# An antibody Fv against a CheY-subfamily protein

The starting design was an antibody Fv set against a mostly helical face of its target, a bacterial CheY-subfamily protein. All structures and binding effects described here were computed, and none was tested experimentally.

Target: MYKVLVAEDSTVDAKYIESILKEGEYNIIFAKDGEETENLLKNENFDLIILDVVMPKKNGFQICREIKKNDKTKNIPVILVTSKKEEADKFWGKMQGADEYITKPFEPIDLLVAIKKCLKK

Starting design: VH: QVQLQQSGPRLVRPSQTLSLTCAISGDSLTTEGAVWSWIRQSPSRGLEWLGRTYFVSKFVNDYAVSVKSRITVNPDTSRNQFTLQLNSVTPEDTALYYCARQYVTQEDLGFNFDYWGQGTLVTVSS VL: QSALTQPASVSGSPGQSITISCTGTSSDIGGYDYVSWYQQHPDKAPKVLLYEVSRRASGVSSRFSGSKSGNTASLTISGLQAEDQADYHCSSLGDNFLMVFGGGTKLTVL

Modelled complex:
């Protein structure tokens, strides 16, 4: 069973992600803002991070950068999920170290494929 | 060693298009992680970032909100150079114009301008 | 008018330490750790001193140091020398990865 951090401030989007993952073997921990996300990363270990870019307190691009620079967390796959869909946004997100980048709105299969790619490594 | 060499006219009349060229040596316009910018400097505004071009599967341009309606940055891979075009200029566009490079990798995301052209003072007047 | 606010001028005597502030918002300095500082002597292009808040560029003296708290970044020059008389500019990454600059600070060494 994989332990997954889902950082998402939208209750609707968090529930949507939860509903997609419910049928798999995932133990999901939620964070509602960037500060909570950082605290969870300091205190717990995760197999995967699903991270919304637009969040209160600390944006997901910066959090992704910090994850990938820290020796404890740099090997944890990060999937960015965001309404920011321009090619430039995807490029700069990948430059922060994101393993996958999913734009909203997305279908359940888009998220499940990205997760499978990240955990298959 | 990367070098940026600027060229273009130093006097432009109001309502015309300002056009400057930055020729690159020691690097390629399409180098992954290289970002090529135009920046200007005036006494009233200090340094002002105008826009950039960089290569991801194709060239991408980003522009400062303040000039977005009037600016185009054009990469030319055959000559390894990029140009600034600023339309409908007014005397407020009088400034010292620089081209500059950022080089960003996953290991070094500094977002600093490490190489600068020599500067071109452009005066907009009749 | 510039996106980042710097004092217009600062002064100090040789041997002293001075600090130049650069204040932005949660969308730039507060949201990212991508603050850079540039030194510009008369008739010269700016030259990078610091990037990523506090990292010194190659060949830059350890007399130059940087820090950030909230929405304000700071450049500190210790052991002030006559050659430090120049303009100093800050920059930051802003929203949508667009770049912003401060208005510049003229340092006078008395």

HC and LC mark residues of the antibody's heavy and light chains, and unprefixed residues belong to the target. Numbering runs sequentially along each chain rather than by an antibody scheme.

The interface centered on the target's Trp92, which was surrounded by HC Val35, HC Arg52, HC Tyr54, HC Val104, HC Phe111 and LC Phe97. CDR-H2 also covered Ala88 and Phe91, while CDR-H3 lay over Met95. The light chain faced a more polar patch, where LC Tyr34 hydrogen-bonded to Arg65 and Gln96, and LC Glu52 formed salt bridges with Arg65 and Lys69. Each mutant was compared with its parent, the top-ranked design at that point.

## 1. HC F111L/LC Y32W

The first mutant changed both HC Phe111, which rested against Trp92 from CDR-H3, and LC Tyr32, which touched Asn59 from CDR-L1. It ranked higher and became the parent. HC Leu111 stayed on Trp92, while LC Trp32 left Asn59 for Phe61 and Gln62. The broader ring may have covered that helical surface better, but this comparison alone could not apportion the credit.

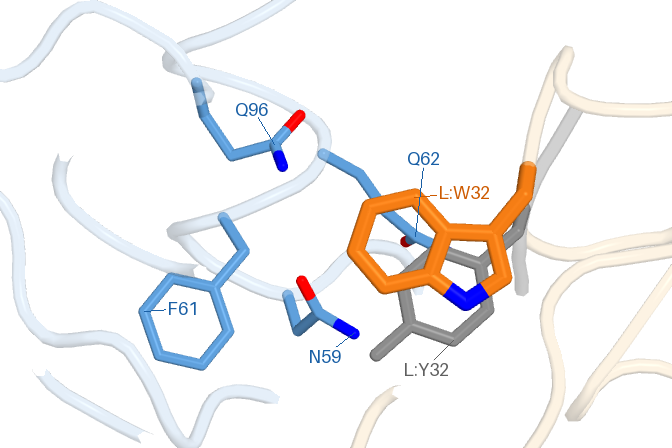
LC Y32W, with the old side chain gray, the new one orange, and target residues Asn59, Phe61, Gln62 and Gln96 blue. Each close-up shows one of several predicted models, with close polar atoms joined by dashes; the discussion ignores those that don't recur across predictions.

## 2. LC F97L

In CDR-L3, LC Phe97 contacted the rings of Phe61 and Trp92. With leucine there, computed binding went down, and the substitution was dropped. Leucine reached the same partners, though among other shifts HC Val35 lost Trp92 and LC Asn96 lost its hydrogen bond to Lys84. A flat ring probably fitted these aromatic neighbors better than a smaller, branched side chain.

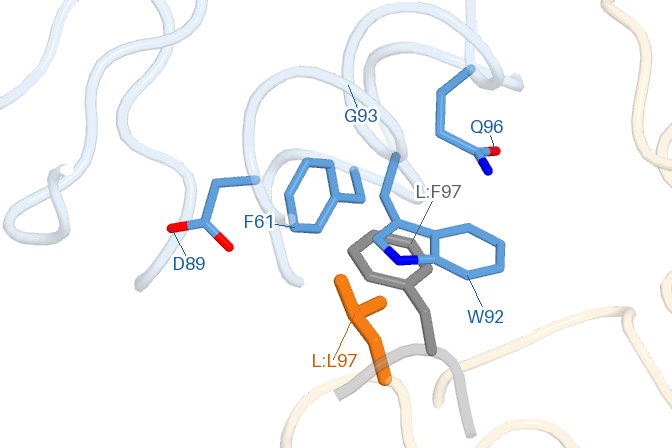
LC F97L beside the target's Phe61, Trp92 and Gln96.

## 3. LC F97R

The same phenylalanine, lying against Phe61 and Trp92, was next replaced by arginine. This mutant ranked far worse and was discarded. The complex could not be modeled reliably, so there were no new contacts to interpret. The cost of placing a charge in a hydrophobic site is a plausible cause.

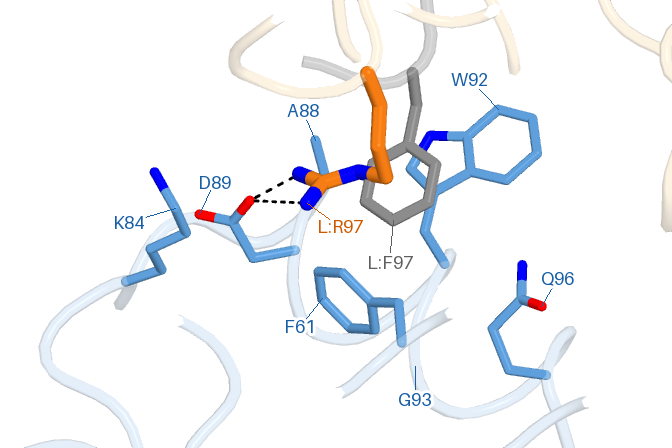
LC F97R with target residues including Phe61, Asp89 and Trp92.

## 4. LC D33E

LC Asp33 in CDR-L1 made a salt bridge with Lys69 but also sat near the negatively charged Glu66. Lengthening it to glutamate was predicted to be tolerated, with no clear gain, and the parent stood. Glutamate found no stable partner. Losing an attraction and a repulsion together may have canceled out, or keeping the charge may have been enough.

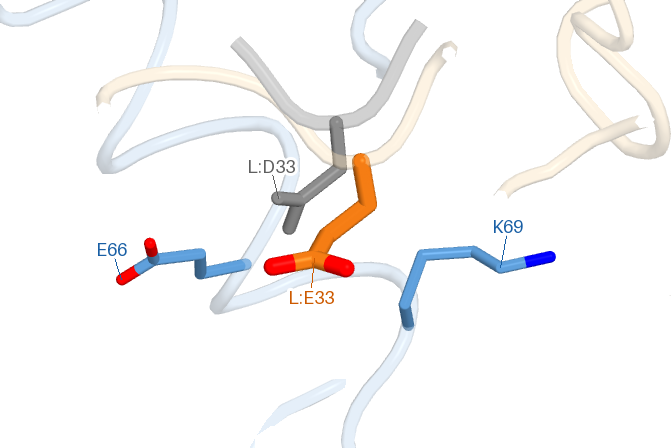
LC D33E near the target's Glu66 and Lys69.

## 5. HC R52Y

Tyrosine replaced HC Arg52, a CDR-H2 residue that leaned on Trp92. The predicted effect was negative, so arginine stayed. Tyrosine still met Trp92, but HC Tyr54 and HC Val104 no longer packed against it, and other heavy-chain contacts shifted. The rigid ring may have disturbed neighbors that a flexible arginine accommodated.

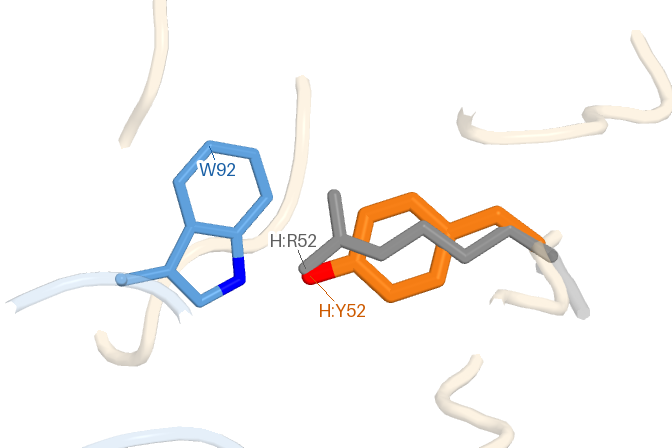
HC R52Y next to the target's Trp92.

## 6. LC W32Y

This mutant returned LC Trp32, then on Phe61 and Gln62, to tyrosine while keeping HC Leu111. It ranked lower, and tryptophan was retained. Tyrosine went back to Asn59, and new hydrogen bonds from LC Gly31 to Asn59 and from LC Asp33 to Gln62 did not compensate. The reversion isolated a contribution from the tryptophan, most likely its coverage of Phe61 and Gln62.

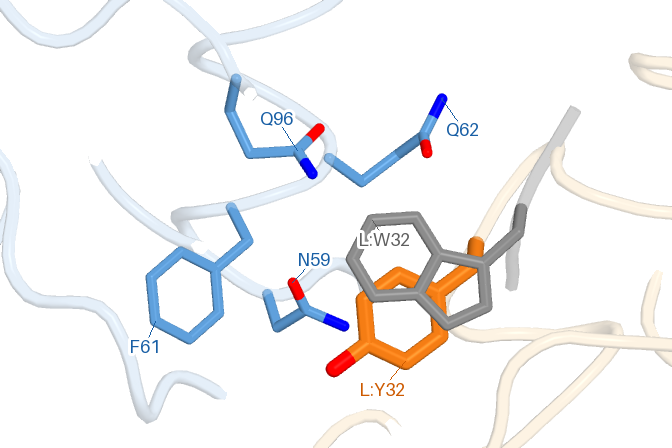
LC W32Y among the target's Asn59, Phe61, Gln62 and Gln96.

## 7. HC V104G

HC Val104 in CDR-H3 bordered Trp92, and glycine removed its side chain entirely. Computed binding went up, making this the new parent. Glycine only grazed Met95. Elsewhere, LC Asp33 gained a salt bridge with Arg65, while hydrogen bonds from HC Gln106 to Arg65 and from LC Asn96 to Lys84 disappeared. A less bulky, more flexible loop may have let the Fv settle differently.

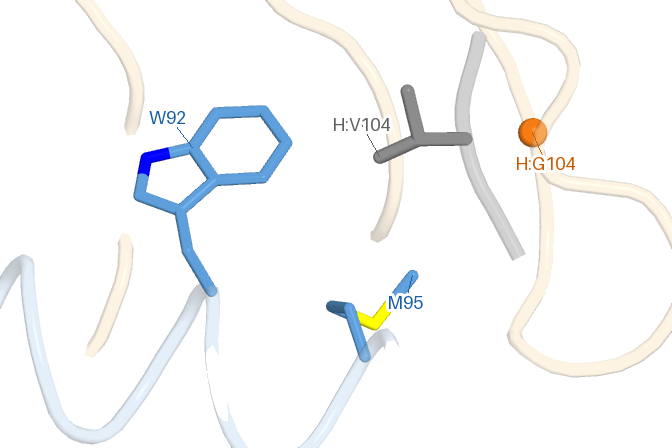
HC V104G with the target's Trp92 and Met95.

## 8. HC V35L

HC Val35 touched Trp92 from CDR-H1. Enlarging it to leucine was predicted to be advantageous, and the substitution was carried forward. Leucine had the same partner, so the contacts did not explain the gain. Its extra reach may have filled the space beside the indole more snugly.

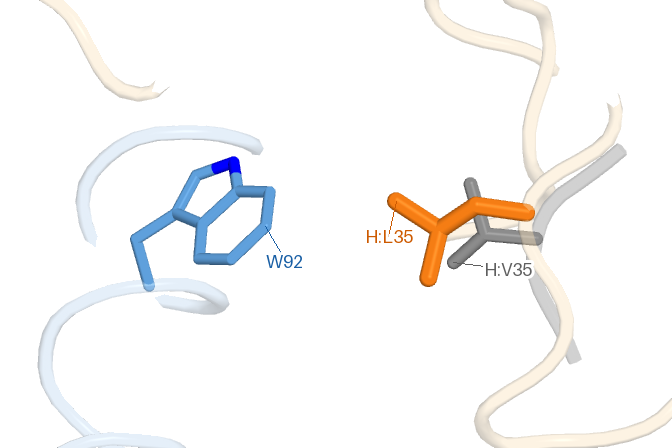
HC V35L beside the target's Trp92.

## 9. HC L109G

HC Leu109, which lay against Met95 from CDR-H3, was changed to glycine. The mutant ranked better and took over as parent. Glycine made no lasting contact itself, but HC Leu111 now reached Met95 and HC Gln106 met Gly97. Removing the side chain apparently allowed other parts of the loop to approach the target.

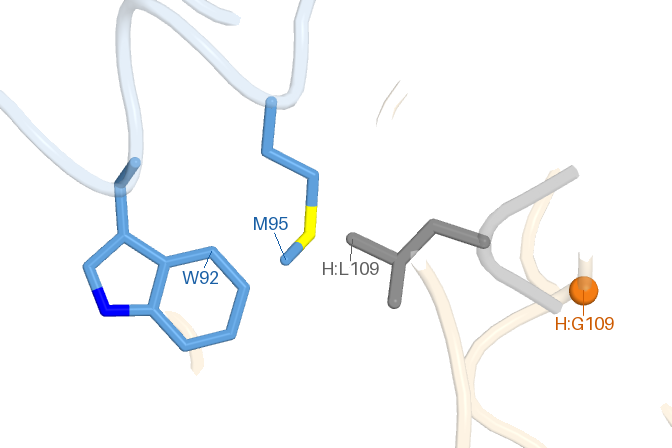
HC L109G near the target's Trp92 and Met95.

## 10. LC F97W

LC Phe97, still against Phe61 and Trp92, was enlarged to tryptophan. Computed binding was essentially unchanged, and phenylalanine remained. The indole kept those partners and added Gln96. Taken with the leucine and arginine mutants, this suggested that an aromatic ring mattered here and extra size did not.

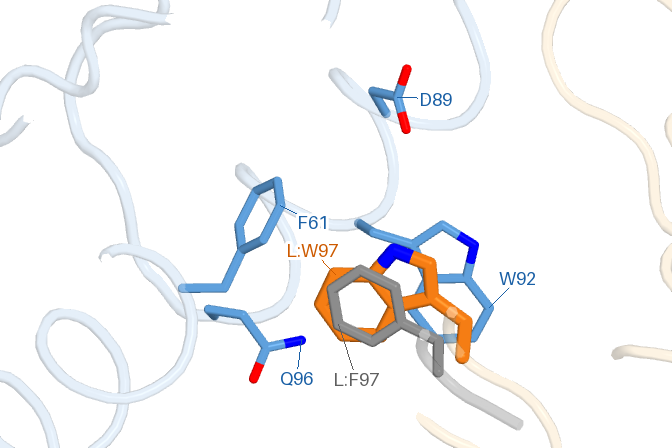
LC F97W among the target's Phe61, Asp89, Trp92 and Gln96.

## 11. LC D33N

By now LC Asp33 was paired with Arg65 in a salt bridge. Substituting asparagine, similar in shape but neutral, gave a mutant that ranked lower and was set aside. The amide still hydrogen-bonded to Arg65, which pointed to the lost charge as the likely cost.

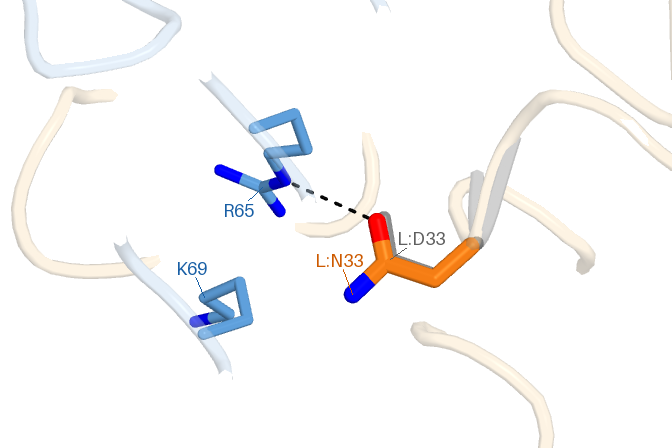
LC D33N with the target's Arg65 and Lys69.

## 12. LC Y34R

LC Tyr34 in CDR-L1 lay against Arg65 and Gln96 and hydrogen-bonded to both. Arginine in its place was predicted to be damaging and was not adopted. It still touched Arg65 and bonded to Gln96, but brought a positive charge close to Arg65. Repulsion, together with lost ring packing against Gln96, probably accounted for the decline.

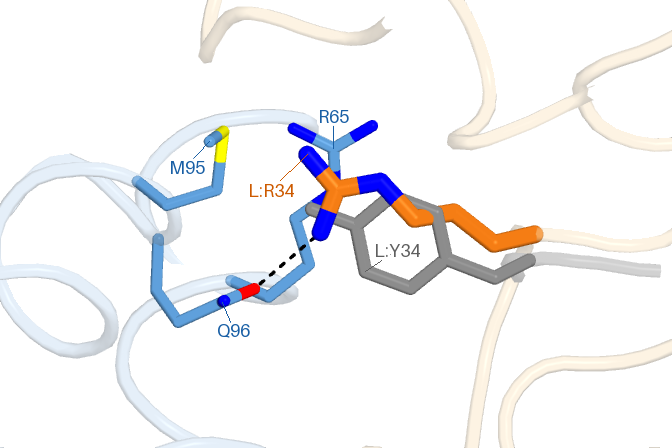
LC Y34R beside the target's Arg65, Met95 and Gln96.

## 13. LC D33Y

Tyrosine was then tried in place of LC Asp33, the salt-bridge partner of Arg65. Computed binding went down, leaving the parent unchanged. The ring settled against Glu66 and Lys69, but that packing seemingly could not replace a negative charge near the basic residues.

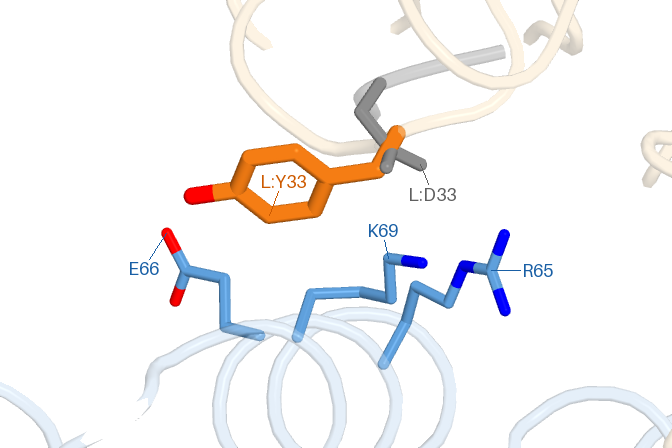
LC D33Y near the target's Arg65, Glu66 and Lys69.

## 14. LC D33Q

Here LC Asp33, still paired with Arg65, became glutamine. The predicted effect was negative, and aspartate was kept. Glutamine held no persistent contact, and LC Trp32 lost its contact with Arg65. Glutamate, of similar length and also without a partner, had been tolerated in an earlier parent, so charge may have mattered more than any particular salt bridge.

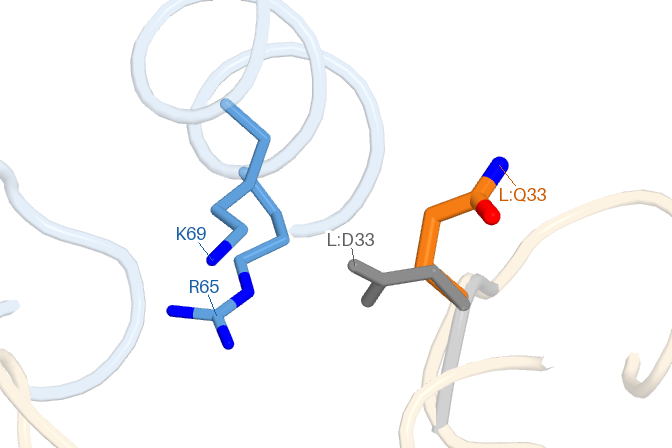
LC D33Q with the target's Arg65 and Lys69.

## The final design and what the target favors

The best design was mutant 9, carrying HC V35L/V104G/L109G/F111L and LC Y32W. It ranked far higher than the starting design, and its interface was predicted with confidence.

Final design: VH: QVQLQQSGPRLVRPSQTLSLTCAISGDSLTTEGALWSWIRQSPSRGLEWLGRTYFVSKFVNDYAVSVKSRITVNPDTSRNQFTLQLNSVTPEDTALYYCARQYGTQEDGGLNFDYWGQGTLVTVSS VL: QSALTQPASVSGSPGQSITISCTGTSSDIGGWDYVSWYQQHPDKAPKVLLYEVSRRASGVSSRFSGSKSGNTASLTISGLQAEDQADYHCSSLGDNFLMVFGGGTKLTVL

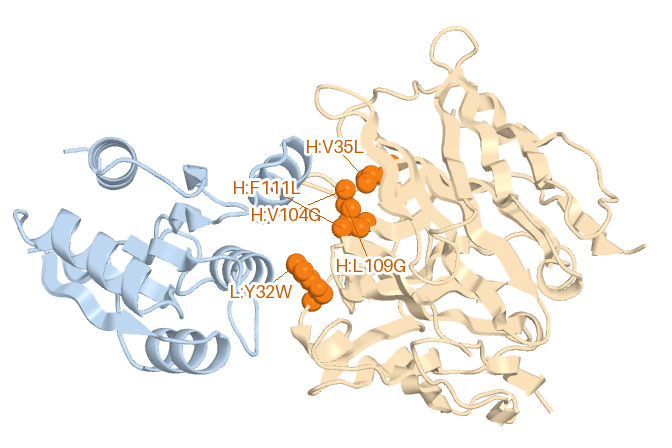
The final complex, with the target pale blue, the binder pale orange and the side chains that differ from the start as orange spheres.

The predictions favored a close-fitting enclosure for Trp92, formed by HC Leu35, HC Arg52, HC Tyr54, HC Leu111 and LC Phe97. Leucine did better than valine at HC 35, and arginine better than tyrosine at HC 52. LC 97 accepted phenylalanine or tryptophan, and tryptophan was preferred to tyrosine at LC 32, over Phe61 and Gln62. The separate value of HC Leu111 was not established, and HC Tyr54 was never varied. In CDR-H3, glycine was favored at HC 104 and HC 109, even though the larger residues had touched the target.

Around Arg65 and Lys69, the models favored an acidic residue at LC 33 and tyrosine at LC 34, alongside the unchanged salt bridges of LC Glu52. They argued against neutralizing LC 33, placing a positive charge beside Arg65, or giving up the aromatic ring at LC 97, above all for arginine.